# Interface mutations in a minibinder against a CBS domain-containing protein

The target was a CBS domain-containing protein.

Target sequence: MLIDKLHALTSPRLAMIDVNATVQAAARSLSTPGIGLVVVCNGNGGAEGVLSKSDLVRHLVSSASSVPPVSALMSRPIVSCTPEDDLHGVWQTMAATSLQNMPVVDVGARPIGILDIRDAMKALFEREEIQEQMLSNYVAGVGYR

Starting binder sequence: SPDEARQESLKAQLRELIAQMRELAASDLPPREKFDKAVALRKTLYAIDDQAERFSWNEELQDLVAQAYDEMFDLHAQVRRELEEAARQ

Modelled complex:
């Protein structure tokens, strides 16, 4: 299954802010239900970095001296996927790197969505359940013998 | 508060679900019975996750949800391997 098939799930999770935006702007975006990651973009719309809720929580519990810009807090380099990537392979990458959210980017490295690992796993489980049930039914027939 | 009590209840439910998945994975149950039980646990996870979604800023709760999904995938992968082995016998 290609990531492209998940457009209805990934597109609504997209949140973007400018590299010059404040931490407060990032927090407002991340306060929206269903938003788990914000993509930090340059003036050309290219993705520069990402900020998660846990990134902001770590900032909020640190010593309060000055309020840094999002560019100082964002994670880089970006780990992303494309619409042409295989969902199972992308899920394996997310699991191996402990990523809860992954940007979906086009050929120009422009963000077009965010893949949530939970949505990825639900889609994989739904696809695989028919195969598991068929194996279970086959084993029942063999076991009967 | 009611919200704090709900979040603590969801964390407790997730810890119990994770323990149940680990117990099932370690059991000597027939693969077909493991499969049926794993599907039931997955549906329980979906129900807990639906309730947990509104508490997106509770980092510990969301980490437990993510852990539960990761362990659920491992459980289903193990059950699939056991079903495949049984099919060859």
């Amino acid at each position: 299954m290609l990531i492209d098939k998940l457009h209805a799930l990934t597109s609504p999770r997209l949140a973007m802010i400018d590299v010059n935006a404040t931490v407060q702007a990032a927090a407002r975006s991340l306060s929206t239900p269903g938003i788990g990651l914000v993509v930090v973009c340059n003036g050309n719309g290219g993705a520069e970095g990402v900020l998660s809720k846990s990134d902001l929580v770590r900032h909020l519990v640190s010593s309060a001296s000055s309020v840094p810009p999002v560019s100082a807090l964002m994670s880089r380099p970006i780990v992303s996927c494309t619409p042409e990537d295989d969902l199972h392979g992308v899920w394996q990458t997310m699991a191996a790197t402990s990523l809860q959210n992954m940007p979906v980017v086009d050929v120009g490295a422009r963000p077009i969505g965010i893949l949530d690992i939970r949505d990825a796993m639900k889609a994989l489980f739904e696809r695989e359940e028919i195969q598991e049930q068929m194996l279970s039914n086959y084993v029942a027939g063999v076991g009967y013998r | 508060s009611p919200d704090e009590a709900r979040q603590e209840s969801l964390k407790a439910q997730l810890r119990e679900l994770i323990a149940q998945m680990r117990e099932l994975a370690a059991s000597d149950l027939p693969p077909r019975e493991k499969f049926d039980k794993a599907v039931a646990l997955r549906k329980t996870l979906y129900a807990i996750d639906d309730q947990a979604e509104r508490f997106s800023w509770n980092e510990e709760l969301q980490d437990l949800v993510a852990q539960a999904y990761d362990e659920m995938f491992d459980l289903h992968a193990q059950v699939r391997r056991e079903l495949e082995e049984a099919a060859r016998q």

All structures were computed rather than measured, so every effect on binding reported here is a prediction.

## 1. Positions 35 and 57

The first design put threonine in place of both Phe35 and Trp57 of the binder. Phe35, in helix 2, had rested against target Glu132, Gln133 and Ser136, and the loop residue Trp57 against target Leu30, Lys53 and Leu56. Predicted binding was about the same, and the start remained the running best. Thr35 only grazed target Glu132, while Thr57 still met target Lys53, suggesting that neither large ring was essential.

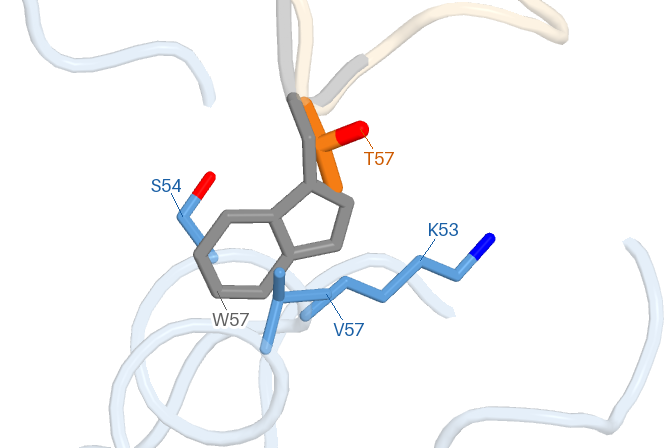
Threonine (orange) in place of Trp57 (gray), with the old binder overlaid on the new pose and target Lys53, Ser54 and Val57 in blue. In every panel, a dashed line is a polar contact in that particular model; some don't hold up in repeat predictions, and the text doesn't count them.

## 2. Positions 50 and 56

Alanine went in place of Asp50, a helix 2 residue that brushed target Lys122, and threonine in place of Ser56, which hydrogen-bonded from the loop to target Lys53. The design was predicted to bind about as well as the start and was not kept. Ala50 made no lasting contact, and Thr56 touched the same lysine as the serine had, without the hydrogen bond, which apparently contributed little.

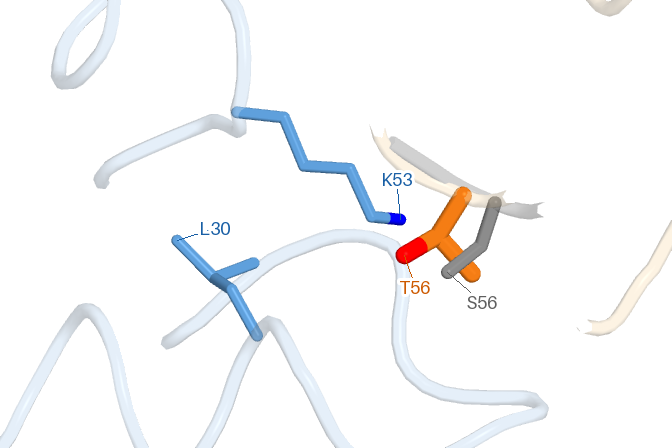
Threonine in place of Ser56, with target Leu30 and Lys53.

## 3. Positions 46 and 83

This design had leucine in place of Tyr46, which lay against target Lys122 from helix 2, and histidine in place of Leu83, which met target Leu135 and Ser136 from helix 3. It was predicted to bind worse than the start. No reliable bound arrangement emerged, so contacts could not explain the loss, although a polar histidine may have been a poor partner for the target's leucine.

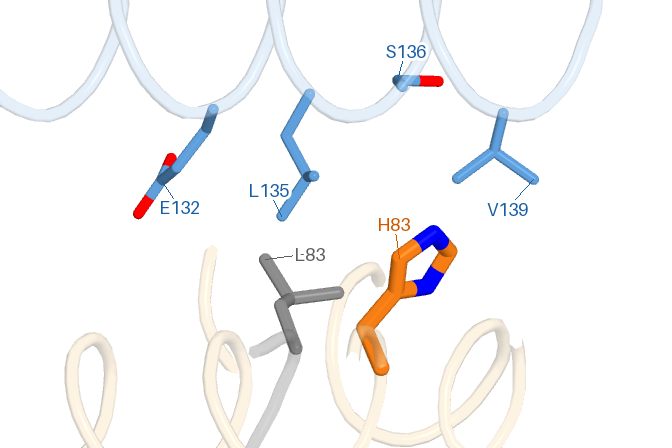
Histidine in place of Leu83, with target Glu132, Leu135, Ser136 and Val139.

## 4. Positions 49 and 76

Glutamate in place of Asp49 was paired with asparagine in place of His76. From helix 2, Asp49 had formed salt bridges with target Arg118 and Lys122; from helix 3, His76 had touched target Phe125 and hydrogen-bonded to Glu132. The pair was predicted to bind worse and was dropped. The binder's placement was uncertain, leaving open whether the longer acid or the missing ring was responsible.

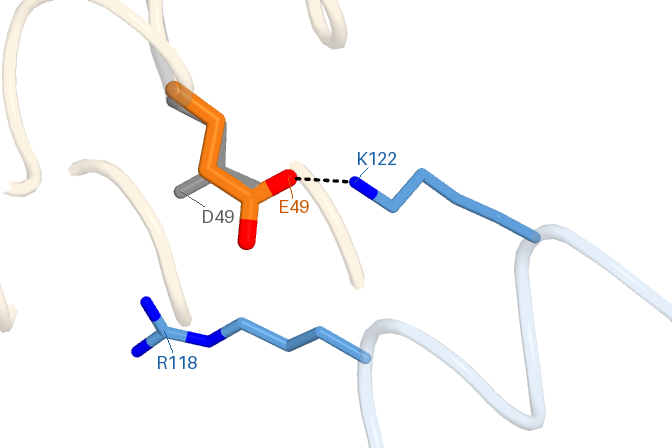
Glutamate in place of Asp49, with target Arg118 and Lys122.

## 5. Positions 42 and 62

The mutations were methionine in place of Arg42 in helix 2 and tyrosine in place of Gln62 in helix 3. Arg42 had leaned on target Phe125 and paired with Glu129, while Gln62 had hydrogen-bonded to target Arg118. Compared with the start, the design was predicted to bind far worse. It gave no dependable complex, so lost polar contacts and crowding by the tyrosine were only possible explanations.

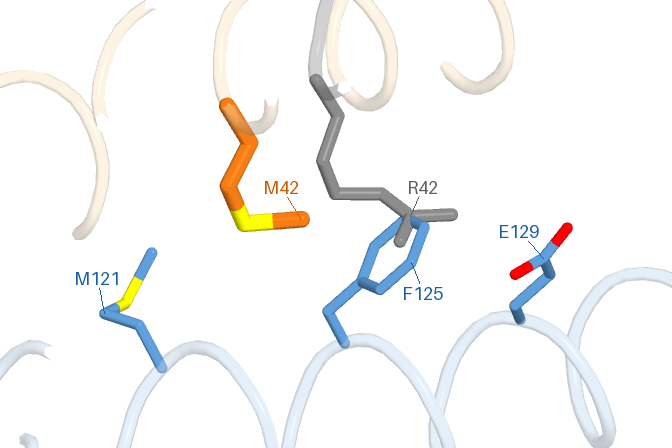
Methionine in place of Arg42, with target Met121, Phe125 and Glu129.

## 6. Positions 57 and 87

Lysine was put in place of Trp57, which contacted target Leu30, Lys53 and Leu56, and tyrosine in place of Ala87, which met target Tyr138 at the end of helix 3. Predicted binding was far worse, and the start stayed the running best. The binder could not be positioned with confidence. Since threonine had been tolerated at position 57, repulsion from target Lys53 or excess bulk at position 87 seemed likelier causes than loss of the tryptophan.

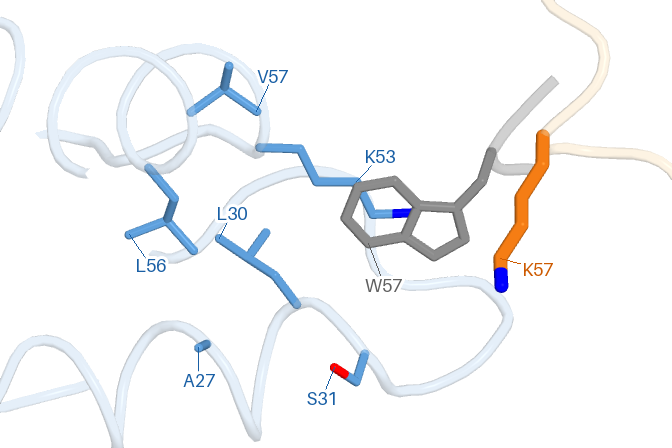
Lysine in place of Trp57, with target Leu30, Lys53 and Leu56.

## 7. Positions 32 and 73

Proline in place of Arg32 accompanied histidine in place of Phe73. Arg32, early in helix 2, had touched target Val139 and Ala140 and hydrogen-bonded to the backbone of Ser136; Phe73, in helix 3, had met target Trp91 and Phe125. This design was predicted to bind far better and became the running best.

Both new residues kept the old packing partners, while the backbone hydrogen bond disappeared, as did the one from binder His76 to target Glu132. The contacts therefore did not explain the gain. Proline may have steadied the start of its helix, but neither mutation was tested alone.

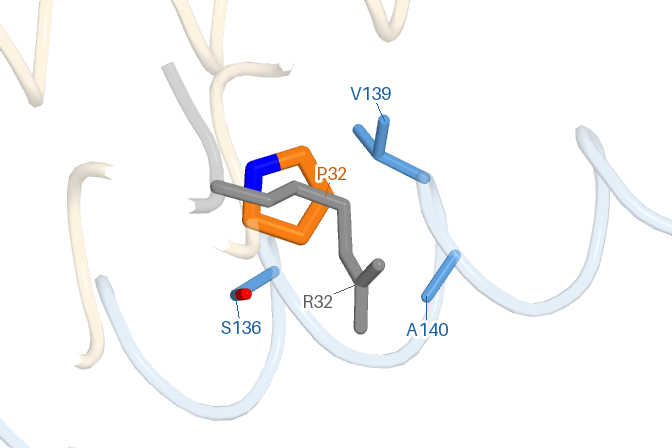
Proline in place of Arg32, with target Ser136, Val139 and Ala140.

## 8. Positions 49 and 56

Glutamine went in place of Asp49, the partner of target Arg118 and Lys122, and tyrosine in place of Ser56, which hydrogen-bonded to target Lys53. The result was predicted to bind far worse than the running best. Gln49 lost both salt bridges, Tyr56 only skimmed target Ser31 and Lys53, and binder Trp57 lost its hold on that lysine. Removing a negative charge beside two basic residues was a plausible cause, though the bulky tyrosine may also have disturbed the loop.

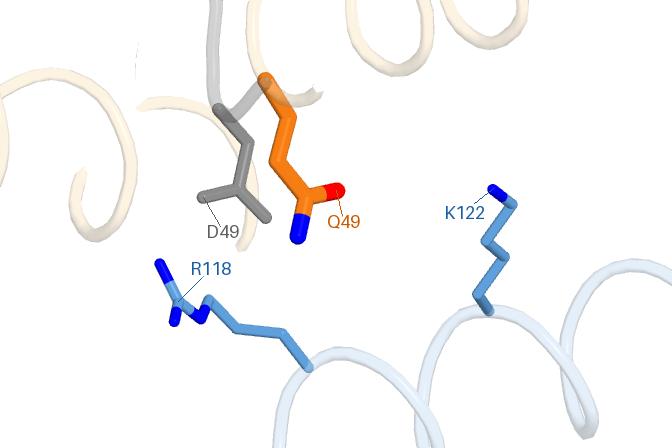
Glutamine in place of Asp49, with target Arg118 and Lys122.

## 9. Positions 66 and 69

Helix 3 received tyrosine in place of Ala66, which had no stable target contact, and phenylalanine in place of Tyr69, which lay against target Arg118, Met121 and Lys122. The design was predicted to bind better, and both mutations were carried forward. Tyr66 reached target Gln100, Ile117 and Arg118 and hydrogen-bonded to the arginine, while binder Gln62 lost its own bond to it. Phe69 kept the same partners, so the added contacts at position 66 offered a likely, though unisolated, explanation.

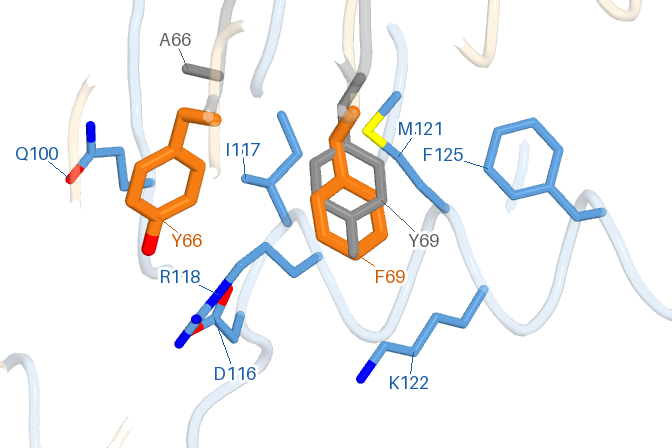
Tyrosine in place of Ala66 and phenylalanine in place of Tyr69, with target Gln100, Ile117, Arg118, Met121 and Lys122.

## 10. Positions 66 and 86

Alanine returned in place of Tyr66, which had engaged target Gln100, Ile117 and Arg118, alongside glutamate in place of Ala86, which touched target Val139 from late in helix 3. Binding was predicted to be worse, and neither mutation was kept. Ala66 scarcely reached target Gln100, although binder Gln62 regained its hydrogen bond. The loss was consistent with a useful role for position 66, but Glu86 also set a charge against the target's nonpolar Val139.

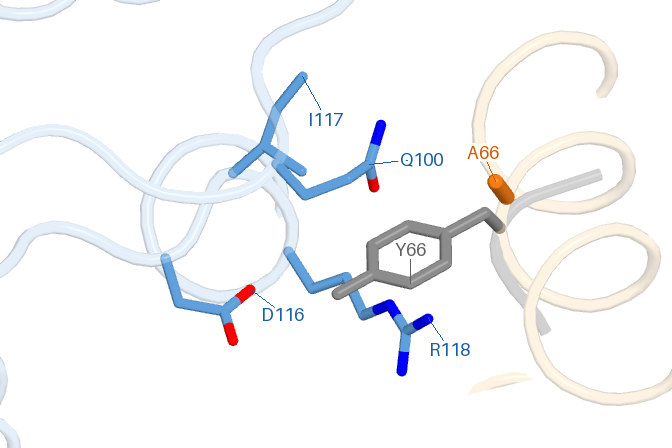
Alanine in place of Tyr66, with target Gln100, Asp116, Ile117 and Arg118.

## 11. Positions 83 and 84

This design had alanine in place of Leu83 and arginine in place of Glu84. Both original helix 3 residues had contacted target Leu135, and the leucine also met target Ser136. It was predicted to bind worse than the running best. Neither replacement held a contact, and binder Pro32 came away from target Val139 and Ala140. Together with design 3, this suggested that Leu83 helped secure this nonpolar end of the interface.

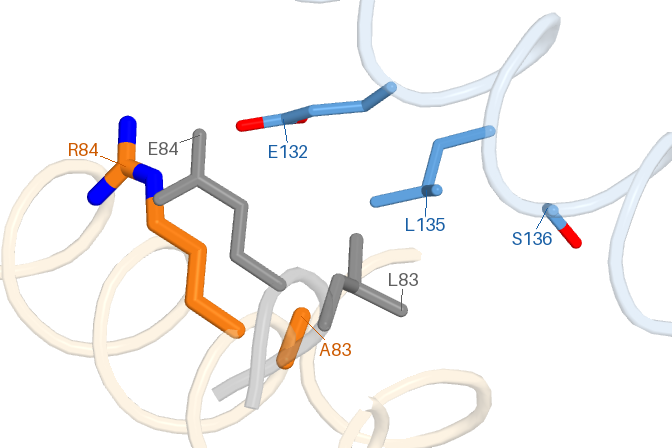
Alanine in place of Leu83 and arginine in place of Glu84, with target Glu132, Leu135 and Ser136.

## 12. Positions 42 and 53

Helix 2 took phenylalanine in place of Arg42, which met target Phe125 and Glu129, and aspartate in place of Glu53, which paired with target Arg13 and touched Gly34. Predicted binding was essentially unchanged, so the running best stood. Phe42 kept the contact with target Phe125 without the salt bridge, while Asp53 paired with both target Arg13 and Arg118. Either the charge at position 42 was dispensable or the new bridge offset its loss.

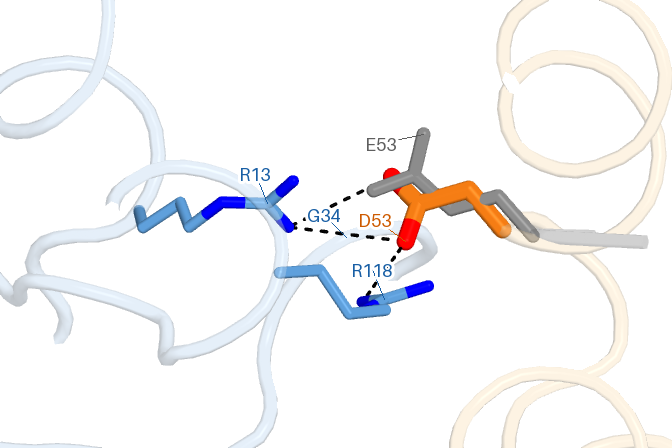
Aspartate in place of Glu53, with target Arg13, Gly34 and Arg118.

## 13. Positions 49 and 86

Glutamine was again put in place of Asp49, which bridged target Arg118 and Lys122, now with isoleucine in place of Ala86, next to target Val139. The design was predicted to bind worse and was set aside. Gln49 touched the arginine and hydrogen-bonded to the lysine, but both salt bridges were gone, as was the hydrogen bond from binder Tyr66. Ile86 still met the valine. As in design 8, a neutral amide appeared to be a poor substitute for the acid.

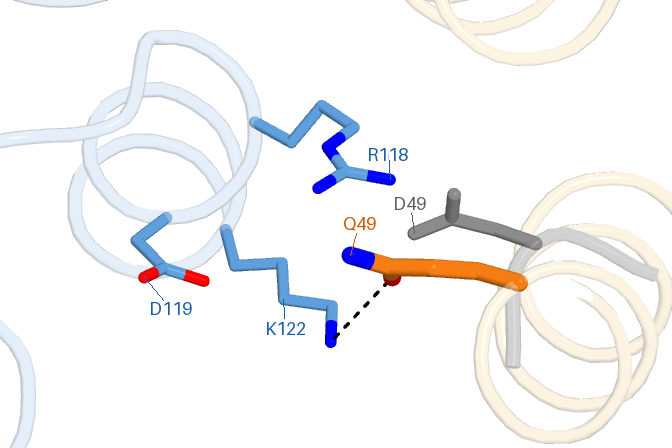
Glutamine in place of Asp49, with target Arg118, Asp119 and Lys122.

## 14. Positions 35 and 80

Isoleucine went in place of Phe35, which covered target Glu132, Gln133 and Ser136, and lysine in place of Arg80, which bonded from helix 3 to target Gln131 and Glu132. The design was predicted to bind about as well as the running best and did not replace it. Ile35 retained only target Glu132, and Lys80 formed a salt bridge with target Glu128. Either basic side chain seemed able to serve this acidic patch.

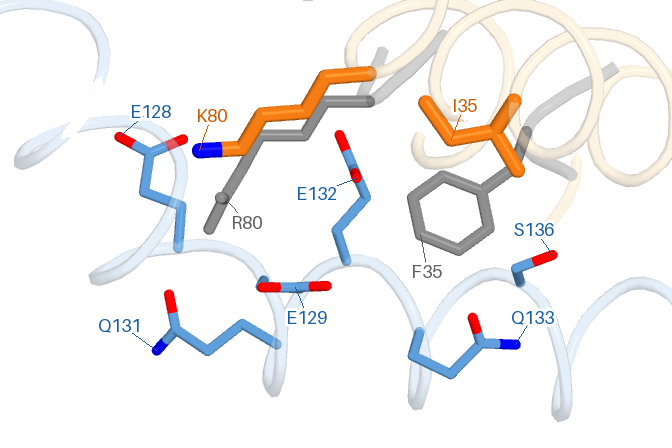
Isoleucine in place of Phe35 and lysine in place of Arg80, with target Glu128, Gln131, Glu132, Gln133 and Ser136.

## 15. Positions 69 and 80

Isoleucine in place of Phe69 was combined with tyrosine in place of Arg80. The phenylalanine had lain against target Arg118, Met121 and Lys122, and the arginine had bonded to target Gln131 and Glu132. Relative to the running best, predicted binding was far worse. Ile69 no longer reached target Lys122, and Tyr80 rested on target Glu132 and Leu135 with no salt bridge or hydrogen bond. Losing the ring at position 69, the charge at position 80, or both probably accounted for the drop.

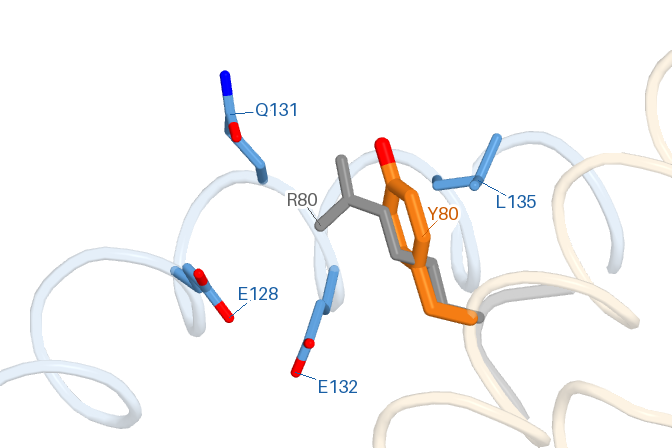
Tyrosine in place of Arg80, with target Glu128, Gln131, Glu132 and Leu135.

## 16. Positions 46 and 66

Aspartate was put in place of Tyr46, which touched target Lys122, and asparagine in place of Tyr66, which engaged target Gln100, Ile117 and Arg118. The design was predicted to bind better and became the running best. Asn66 hydrogen-bonded to target Gln100 and Arg118, so a ring was apparently unnecessary there. Asp46 stayed against target Lys122, which gained a salt bridge from binder Asp50. These polar contacts may have outweighed repulsion between Asp46 and nearby target Glu126, though the two mutations' effects were not separated.

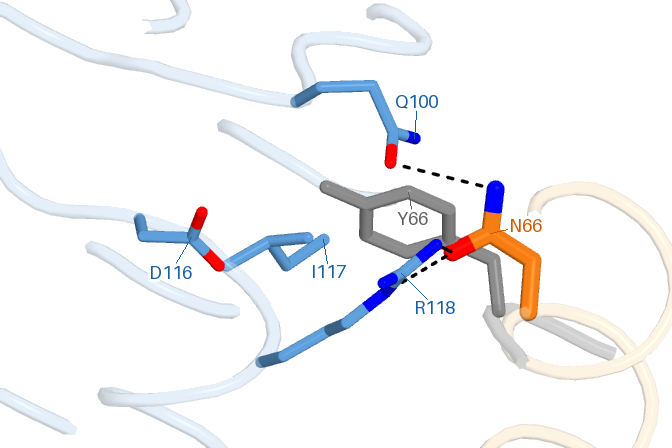
Asparagine in place of Tyr66, with target Gln100, Asp116, Ile117 and Arg118.

## Overall result and target preferences

Design 16 was the best overall and was predicted to bind far better than the start. It carried Pro32 and His73 from design 7, Phe69 from design 9, and its own Asp46 and Asn66.

Final binder sequence: SPDEARQESLKAQLRELIAQMRELAASDLPPPEKFDKAVALRKTLDAIDDQAERFSWNEELQDLVNQAFDEMHDLHAQVRRELEEAARQ

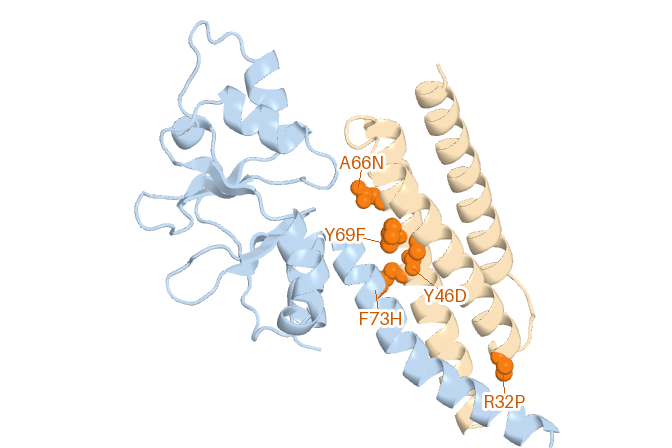
The whole final complex, with the target in pale blue, the binder in pale orange and side chains that differ from the start as orange spheres.

Because mutations came in pairs, preferences at single positions remained inferences. The predictions favored matching the charges along the target's helix: aspartate at binder position 49, with acids at 46 and 50, facing target Arg118 and Lys122, and arginine or lysine at 80 facing target Glu128 and Glu132. They also favored a hydrogen-bonding side chain at 66 for target Gln100 and Arg118, and rings at 69 and 73 around target Met121 and Phe125. At the nonpolar end, binder Pro32 and Leu83, with alanines at 86 and 87, covered target Leu135 through Ala140.

Binder position 35 tolerated smaller side chains, while 42, 56 and 57 gave mixed results. The predictions disfavored designs that neutralized or lengthened Asp49, replaced Leu83 with a small or polar residue, or removed the ring at 69 together with the charge at 80. Designs with lysine at 57, tyrosine at 56 or 62, or larger side chains at 86 or 87 were also predicted to bind worse.